Biochemist: How does the starting nanobody sit on its target, an Arc family DNA-binding protein from Acinetobacter?

Target sequence: MSNNGGNLTIQYNLRWSEEMRDRIAAAAKENTRSMNQEIIARLEESFNNDISDSTLDAVISSFLFGLISKYESQKKAHLALIPKAELYNDENAIKLFTKEAERCDMLVSEIQDILRSFKSSIDSSI

Starting nanobody: EVQLVESGGGVVQPGGSLRLSCVASRITLSSFTMAWYRQTPGNQRDWLATILSGGSTTYADSVKGRFTVSRDNAKNTVYLQMNSLRPEDTALYYCRDLSNGYWGQGTLVTVSS

Predicted starting complex, target first:
């Protein structure tokens, strides 16, 4: 009998809920590995809580950097429309684009504050 | 009546520097987006720089790296620091409250040898 998890020699019977089985099976398929490999990888990750915490911080920070980039782009787009609205003497458009640029800038500032709460190597690169 | 008053304009040689000031009365600038524009004869006002209430700035490509907008909320003042001035920077310079639509009266900058 081949050992799909490499040198795994200990067998232990587990009782599972149907939901847990289905969740692990879906994860194993997504990761292109066996159920046994998926379970062992997750147990090893569990023992490395500091590494798991650092990985979660990196994922969250990457997402938050993406939001900053989105709102910075939107801010720049609205600010660029102000000179164009000026050509048409459209004061309501100027005020609207100004208000939208301020909203985007506020959102960036709030996201940056969230990022500062993550004390990781990713924060040092801001 | 709300007033925005620019000052600091004058005559300067090419390569020189000037700092323009925009002081507000009867409004508090700390909550508003402020901008600088300039106008040459026969042309529309050109946007130069914007400073948001939180201090974030943006610049027109023609002045990026040479001009710096800043604010001193305690003095209710916005500044435009202009470095490496060129003859084409000769213009009437205006500050503007973008949030409320107010304009200043303008200050003349002449860059000439």
């Amino acid at each position: 009998m081949s050992n799909n998890g490499g040198n795994l020699t200990i067998q232990y019977n587990l009782r599972w809920s149907e939901e847990m089985r289905d969740r692990i099976a879906a994860a194993a398929k997504e990761n292109t590995r066996s159920m046994n490999q998926e379970i062992i990888a997750r147990l090893e990750e569990s023992f490395n809580n500091d590494i798991s915490d650092s990985t979660l911080d990196a994922v969250i920070s990457s997402f938050l950097f993406g939001l900053i980039s989105k709102y910075e782009s939107q801010k720049k787009a609205h600010l660029a429309l102000i000179p164009k609205a000026e050509l048409y003497n459209d004061e309501n458009a100027i005020k609207l684009f100004t208000k939208e640029a301020e909203r985007c800038d506020m959102l960036v500032s709030e996201i940056q504050d969230i990022l500062r709460s993550f004390k990781s190597s990713i924060d040092s690169s801001i | 009546e709300v007033q925005l008053v620019e000052s600091g304009g004058g005559v300067v040689q090419p390569g020189g520097s000037l700092r323009l000031s925009c002081v507000a009365s009867r409004i508090t600038l700390s909550s508003f987006t402020m901008a600088w524009y300039r106008q040459t004869p026969g042309n529309q006002r050109d946007w130069l720089a914007t400073i948001l209430s939180g201090g974030s700035t943006t610049y027109a490509d023609s002045v990026k790296g040479r001009f710096t907008v800043s604010r001193d909320n305690a003095k209710n003042t916005v500044y435009l620091q202009m470095n490496s001035l060129r003859p084409e920077d000769t213009a009437l310079y205006y500050c503007r409250d973008l949030s409320n639509g107010y304009w200043g009266q303008g200050t003349l900058v002449t860059v000439s040898s």

Structural biologist: It lies against a helical surface. Numbering each chain sequentially, without an antibody scheme, binder T33 in CDR1 and S53 in CDR2 hydrogen-bond to target E102, while binder L52 rests against target K75, E102 and D105. From CDR3, L98 meets target I82, and R96 forms salt bridges with target E86 and E91. All structures and binding effects here are calculated, and confirming them would take experiments.

Biochemist: What does the first trial, S to G at binder position 53, do?

Structural biologist: S53 hydrogen-bonds to target E102 through both backbone and side chain. Predicted affinity is about the same, so the starting design remains the reference, our best so far. Glycine makes no lasting contact, and the pose shifts, which may offset the lost bonds.

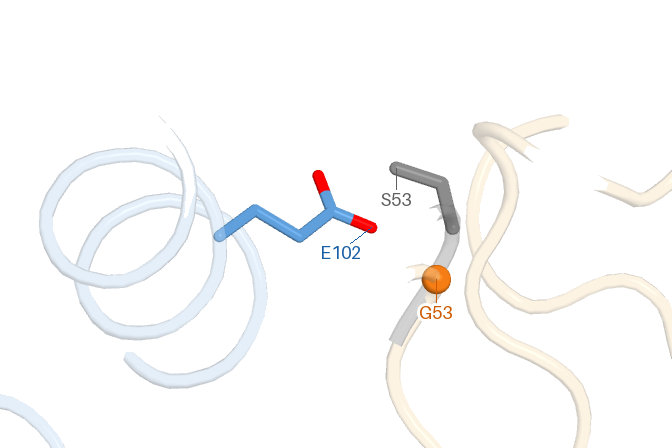
S to G at position 53 beside target E102, with the old side chain gray, the new orange and target residues blue. In every panel, a dashed line is a polar contact in that particular model; the discussion ignores those that don't recur across predictions.

Biochemist: And F to S at position 32, in CDR1?

Structural biologist: F32 only grazes target E102. The substitution is strongly favored by the calculation and becomes the reference. Serine also just grazes E102, and some contacts elsewhere disappear, so contacts don't explain the gain. Perhaps a small residue lets the loop settle more comfortably.

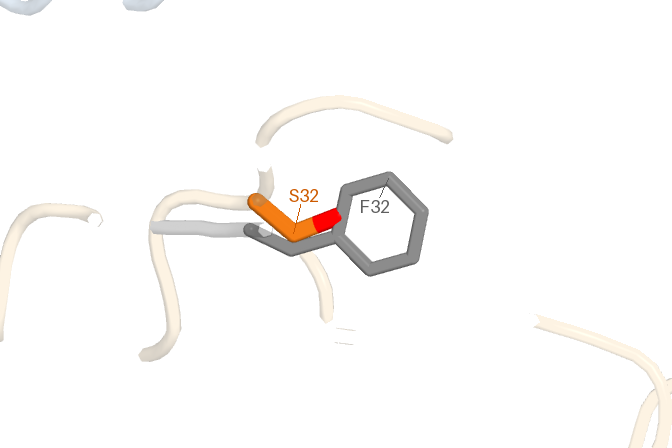
F to S at position 32, with no target residue near enough to draw.

Biochemist: With S32 in place, what about G to L at position 101, in CDR3?

Structural biologist: The glycine scarcely reaches target E91 and K95. Predicted affinity is higher, and L101 joins the reference. Leucine nestles against target E91, I94 and K95, probably burying nonpolar surface, including the carbon stems of the charged residues. The gain comes although binder R96 loses its salt bridge to E91.

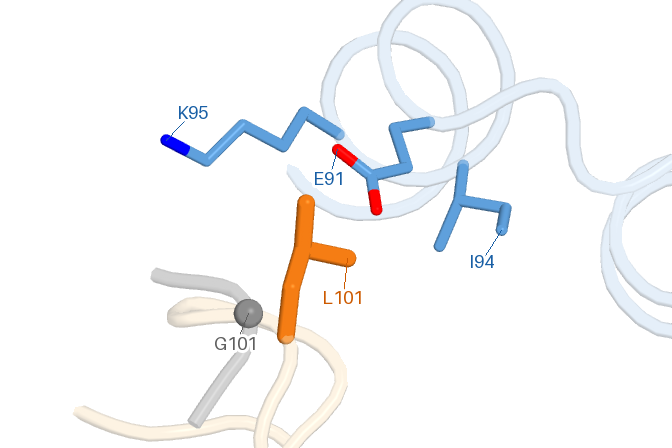
G to L at position 101, with target E91, I94 and K95.

Biochemist: How does L to I at position 98 fare?

Structural biologist: In the reference, binder L98 leans on target I82. The calculation has no clear preference, so leucine stays. Isoleucine keeps that contact and adds target T98, suggesting that either hydrophobic shape serves.

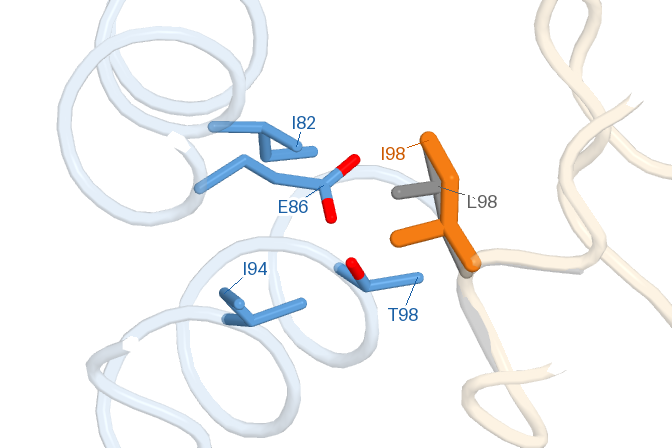
L to I at position 98, with target I82, E86, I94 and T98.

Biochemist: And L to Q at position 98?

Structural biologist: This replaces the same leucine against target I82, and predicted affinity is lower. Glutamine merely brushes target I82, I94 and T98. Its polar amide is probably a poor match for this largely nonpolar patch.

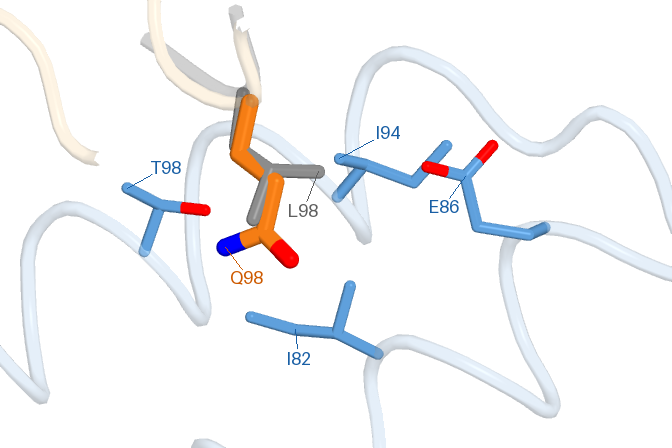
L to Q at position 98, with target I82, E86, I94 and T98.

Biochemist: What happens with S to K at position 32?

Structural biologist: S32 has only glancing contact with target E102. Lysine is strongly disfavored by the calculation. No reliable pose emerges, so its contacts are unknown. Since serine also outperforms phenylalanine, the position may have little room for bulk.

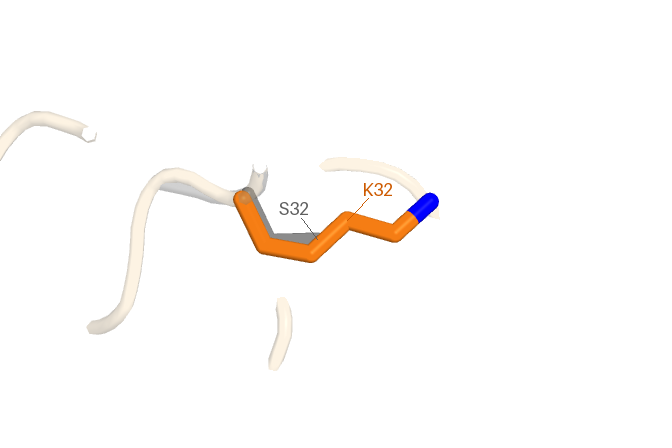
S to K at position 32, with the variant overlaid on the reference pose.

Biochemist: What about L to I at position 52, in CDR2?

Structural biologist: L52 now lies against target K75, L79, E102 and D105. Predicted affinity is lower with isoleucine. It touches the same residues, but binder S53 loses its backbone hydrogen bond to E102, while binder S99 gains a bond to that glutamate. Branching closer to the backbone may disturb the loop's fit.

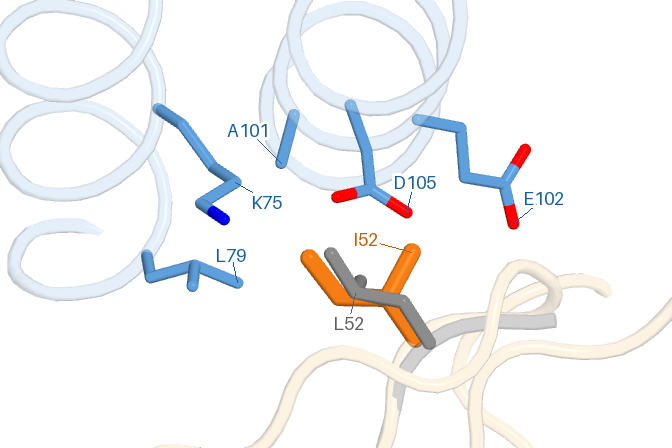
L to I at position 52, with target K75, L79, E102 and D105.

Biochemist: And S to R at position 53?

Structural biologist: The serine hydrogen-bonds to target E102. Predicted affinity hardly changes, and the reference stands. Arginine rests against target Y88 in a different pose, so this trial says little about how it would fit the original site.

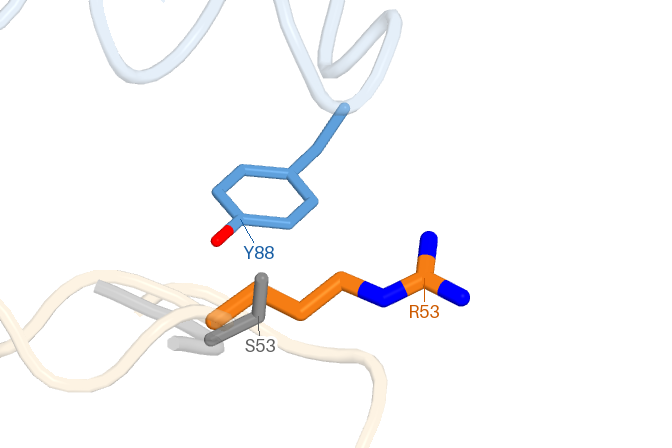
S to R at position 53 near target Y88, with the reference binder overlaid on the new pose.

Biochemist: What does T to I at position 33 do?

Structural biologist: Binder T33 sits against target T98 and hydrogen-bonds to target E102. Predicted affinity is much lower. Isoleucine touches both but cannot make that bond, and binder Y37 loses its packing against target E86. Covering a carboxylate without offering it a polar partner is probably costly.

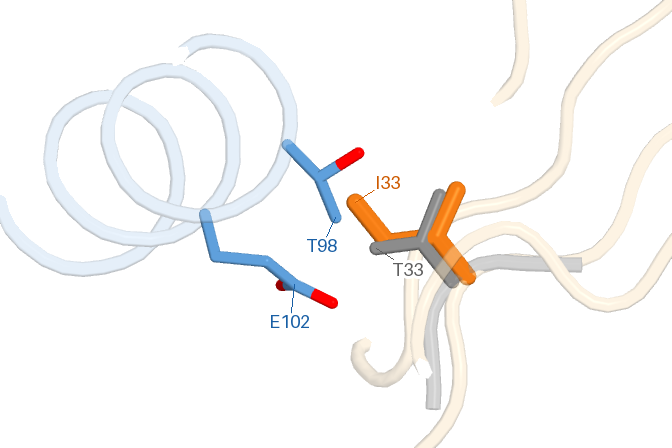
T to I at position 33, with target T98 and E102.

Biochemist: How about S to T at position 53?

Structural biologist: Again the serine starts with its hydrogen bonds to target E102. The calculation rates the two designs about equally, so serine stays. Threonine preserves the bonds and adds packing against E102, but its extra methyl apparently contributes little.

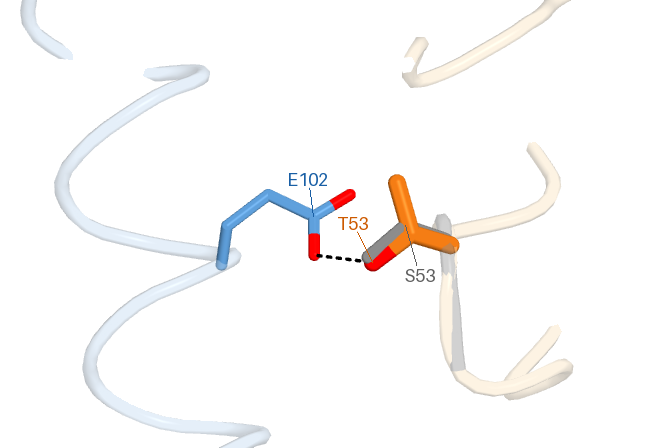
S to T at position 53, beside target E102.

Biochemist: And S to T at position 56, also in CDR2?

Structural biologist: S56 hydrogen-bonds to target K75. Predicted affinity is essentially unchanged, and the reference is kept. Threonine bonds to target D105 instead, plausibly an even exchange of polar partners.

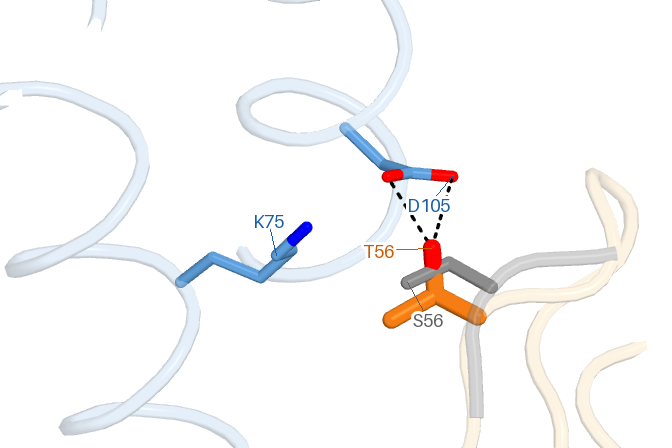
S to T at position 56, with target K75 and D105.

Biochemist: What comes of T to R at position 58?

Structural biologist: This CDR2 threonine rests on target L79. The calculation strongly disfavors the substitution. It yields no dependable pose, so I can only suggest that a long, charged side chain fits badly against that leucine, with target lysines nearby.

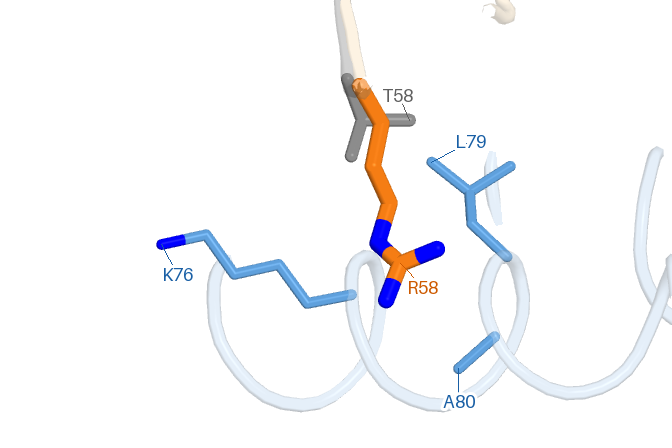
T to R at position 58, with target K76, L79 and A80.

Biochemist: What about S to H at position 53?

Structural biologist: The reference serine bonds to target E102. With histidine, predicted affinity is lower. The ring lies against E102 without those hydrogen bonds, and binder L52 loses its contact there, though binder S99 gains a bond. Glycine gives up the serine's bonds with no clear penalty, so crowding by the ring may be the trouble.

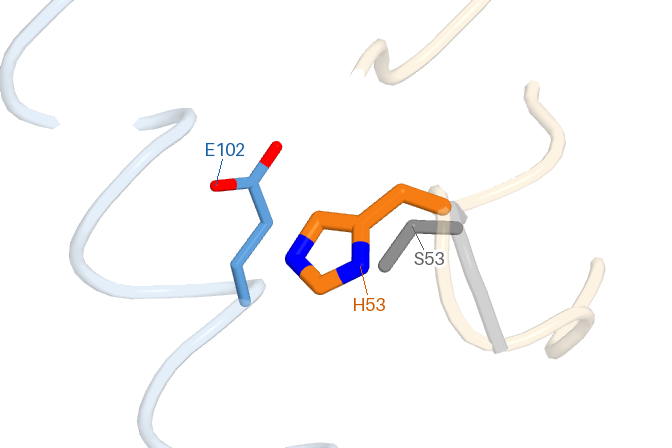
S to H at position 53, beside target E102.

Biochemist: And L to R at position 52?

Structural biologist: The leucine spans target K75, L79, E102 and D105. Arginine is heavily disfavored by the calculation, and the variant cannot be placed with confidence. Despite the nearby acidic residues, this site seems to need leucine's shape, as the isoleucine trial also suggests.

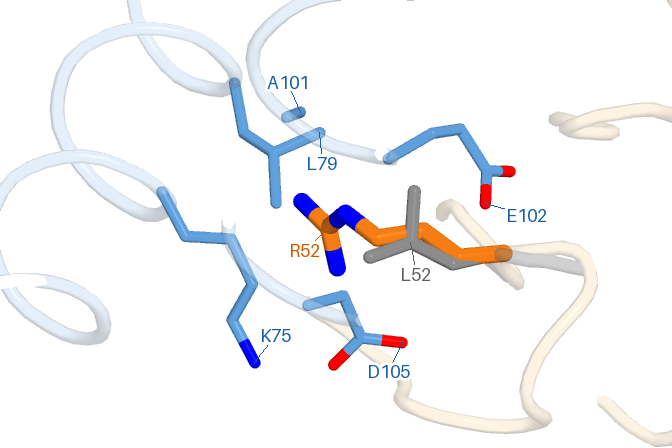
L to R at position 52, overlaid on the reference pose, with target K75, L79, E102 and D105.

Biochemist: How does S to N at position 56 compare?

Structural biologist: The serine's hydrogen-bond partner is target K75. Predicted affinity stays about level, so serine is retained. Asparagine bonds to and lies against target D105. As with threonine, one polar contact seems to stand in for another.

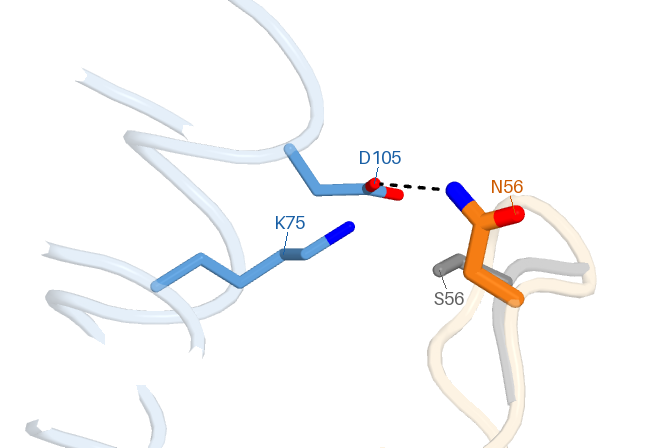
S to N at position 56, with target K75 and D105.

Biochemist: And T to F at position 33?

Structural biologist: The threonine touches target T98 and bonds to target E102. Predicted affinity is far lower, with no trustworthy pose to inspect. Like isoleucine, phenylalanine lacks the hydroxyl that E102 appears to need, and its ring may also be too large.

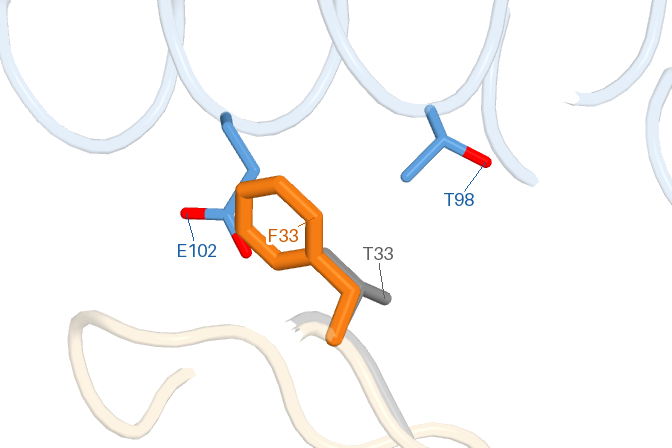
T to F at position 33, overlaid on the reference pose, with target T98 and E102.

Biochemist: Which design ranks highest overall?

Structural biologist: The one carrying F to S at position 32 and G to L at position 101. Its predicted affinity is much higher than the starting design's, and its interface is modelled with moderate confidence.

Its sequence is: EVQLVESGGGVVQPGGSLRLSCVASRITLSSSTMAWYRQTPGNQRDWLATILSGGSTTYADSVKGRFTVSRDNAKNTVYLQMNSLRPEDTALYYCRDLSNLYWGQGTLVTVSS

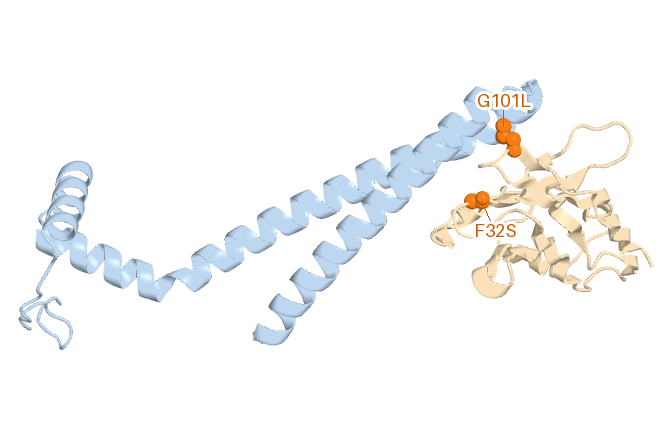
The whole complex, with the target pale blue, the binder pale orange, and binder S32 and L101 as orange spheres.

Biochemist: So what does this target want from a binder?

Structural biologist: The predictions favor small polar partners for target E102, above all threonine at binder position 33. Position 53 is more forgiving, with serine or threonine keeping the hydrogen bonds, and position 56 accepts serine, threonine or asparagine. Position 32 does best with a small serine, despite hardly meeting the target.

They also favor well-fitted hydrophobic packing: binder L52 against target K75, L79, E102 and D105, binder T58 on target L79, leucine or isoleucine at 98 on target I82, and binder L101 by target I94. In the model, binder Y37, R96 and W103 surround target E86, while framework Q44 and W47 meet target L87 and P83, though no trial varies those positions.

The calculations argue against bulk at 32, nonpolar replacements at 33, isoleucine at 52, arginine at 52 or 58, histidine at 53 and glutamine at 98.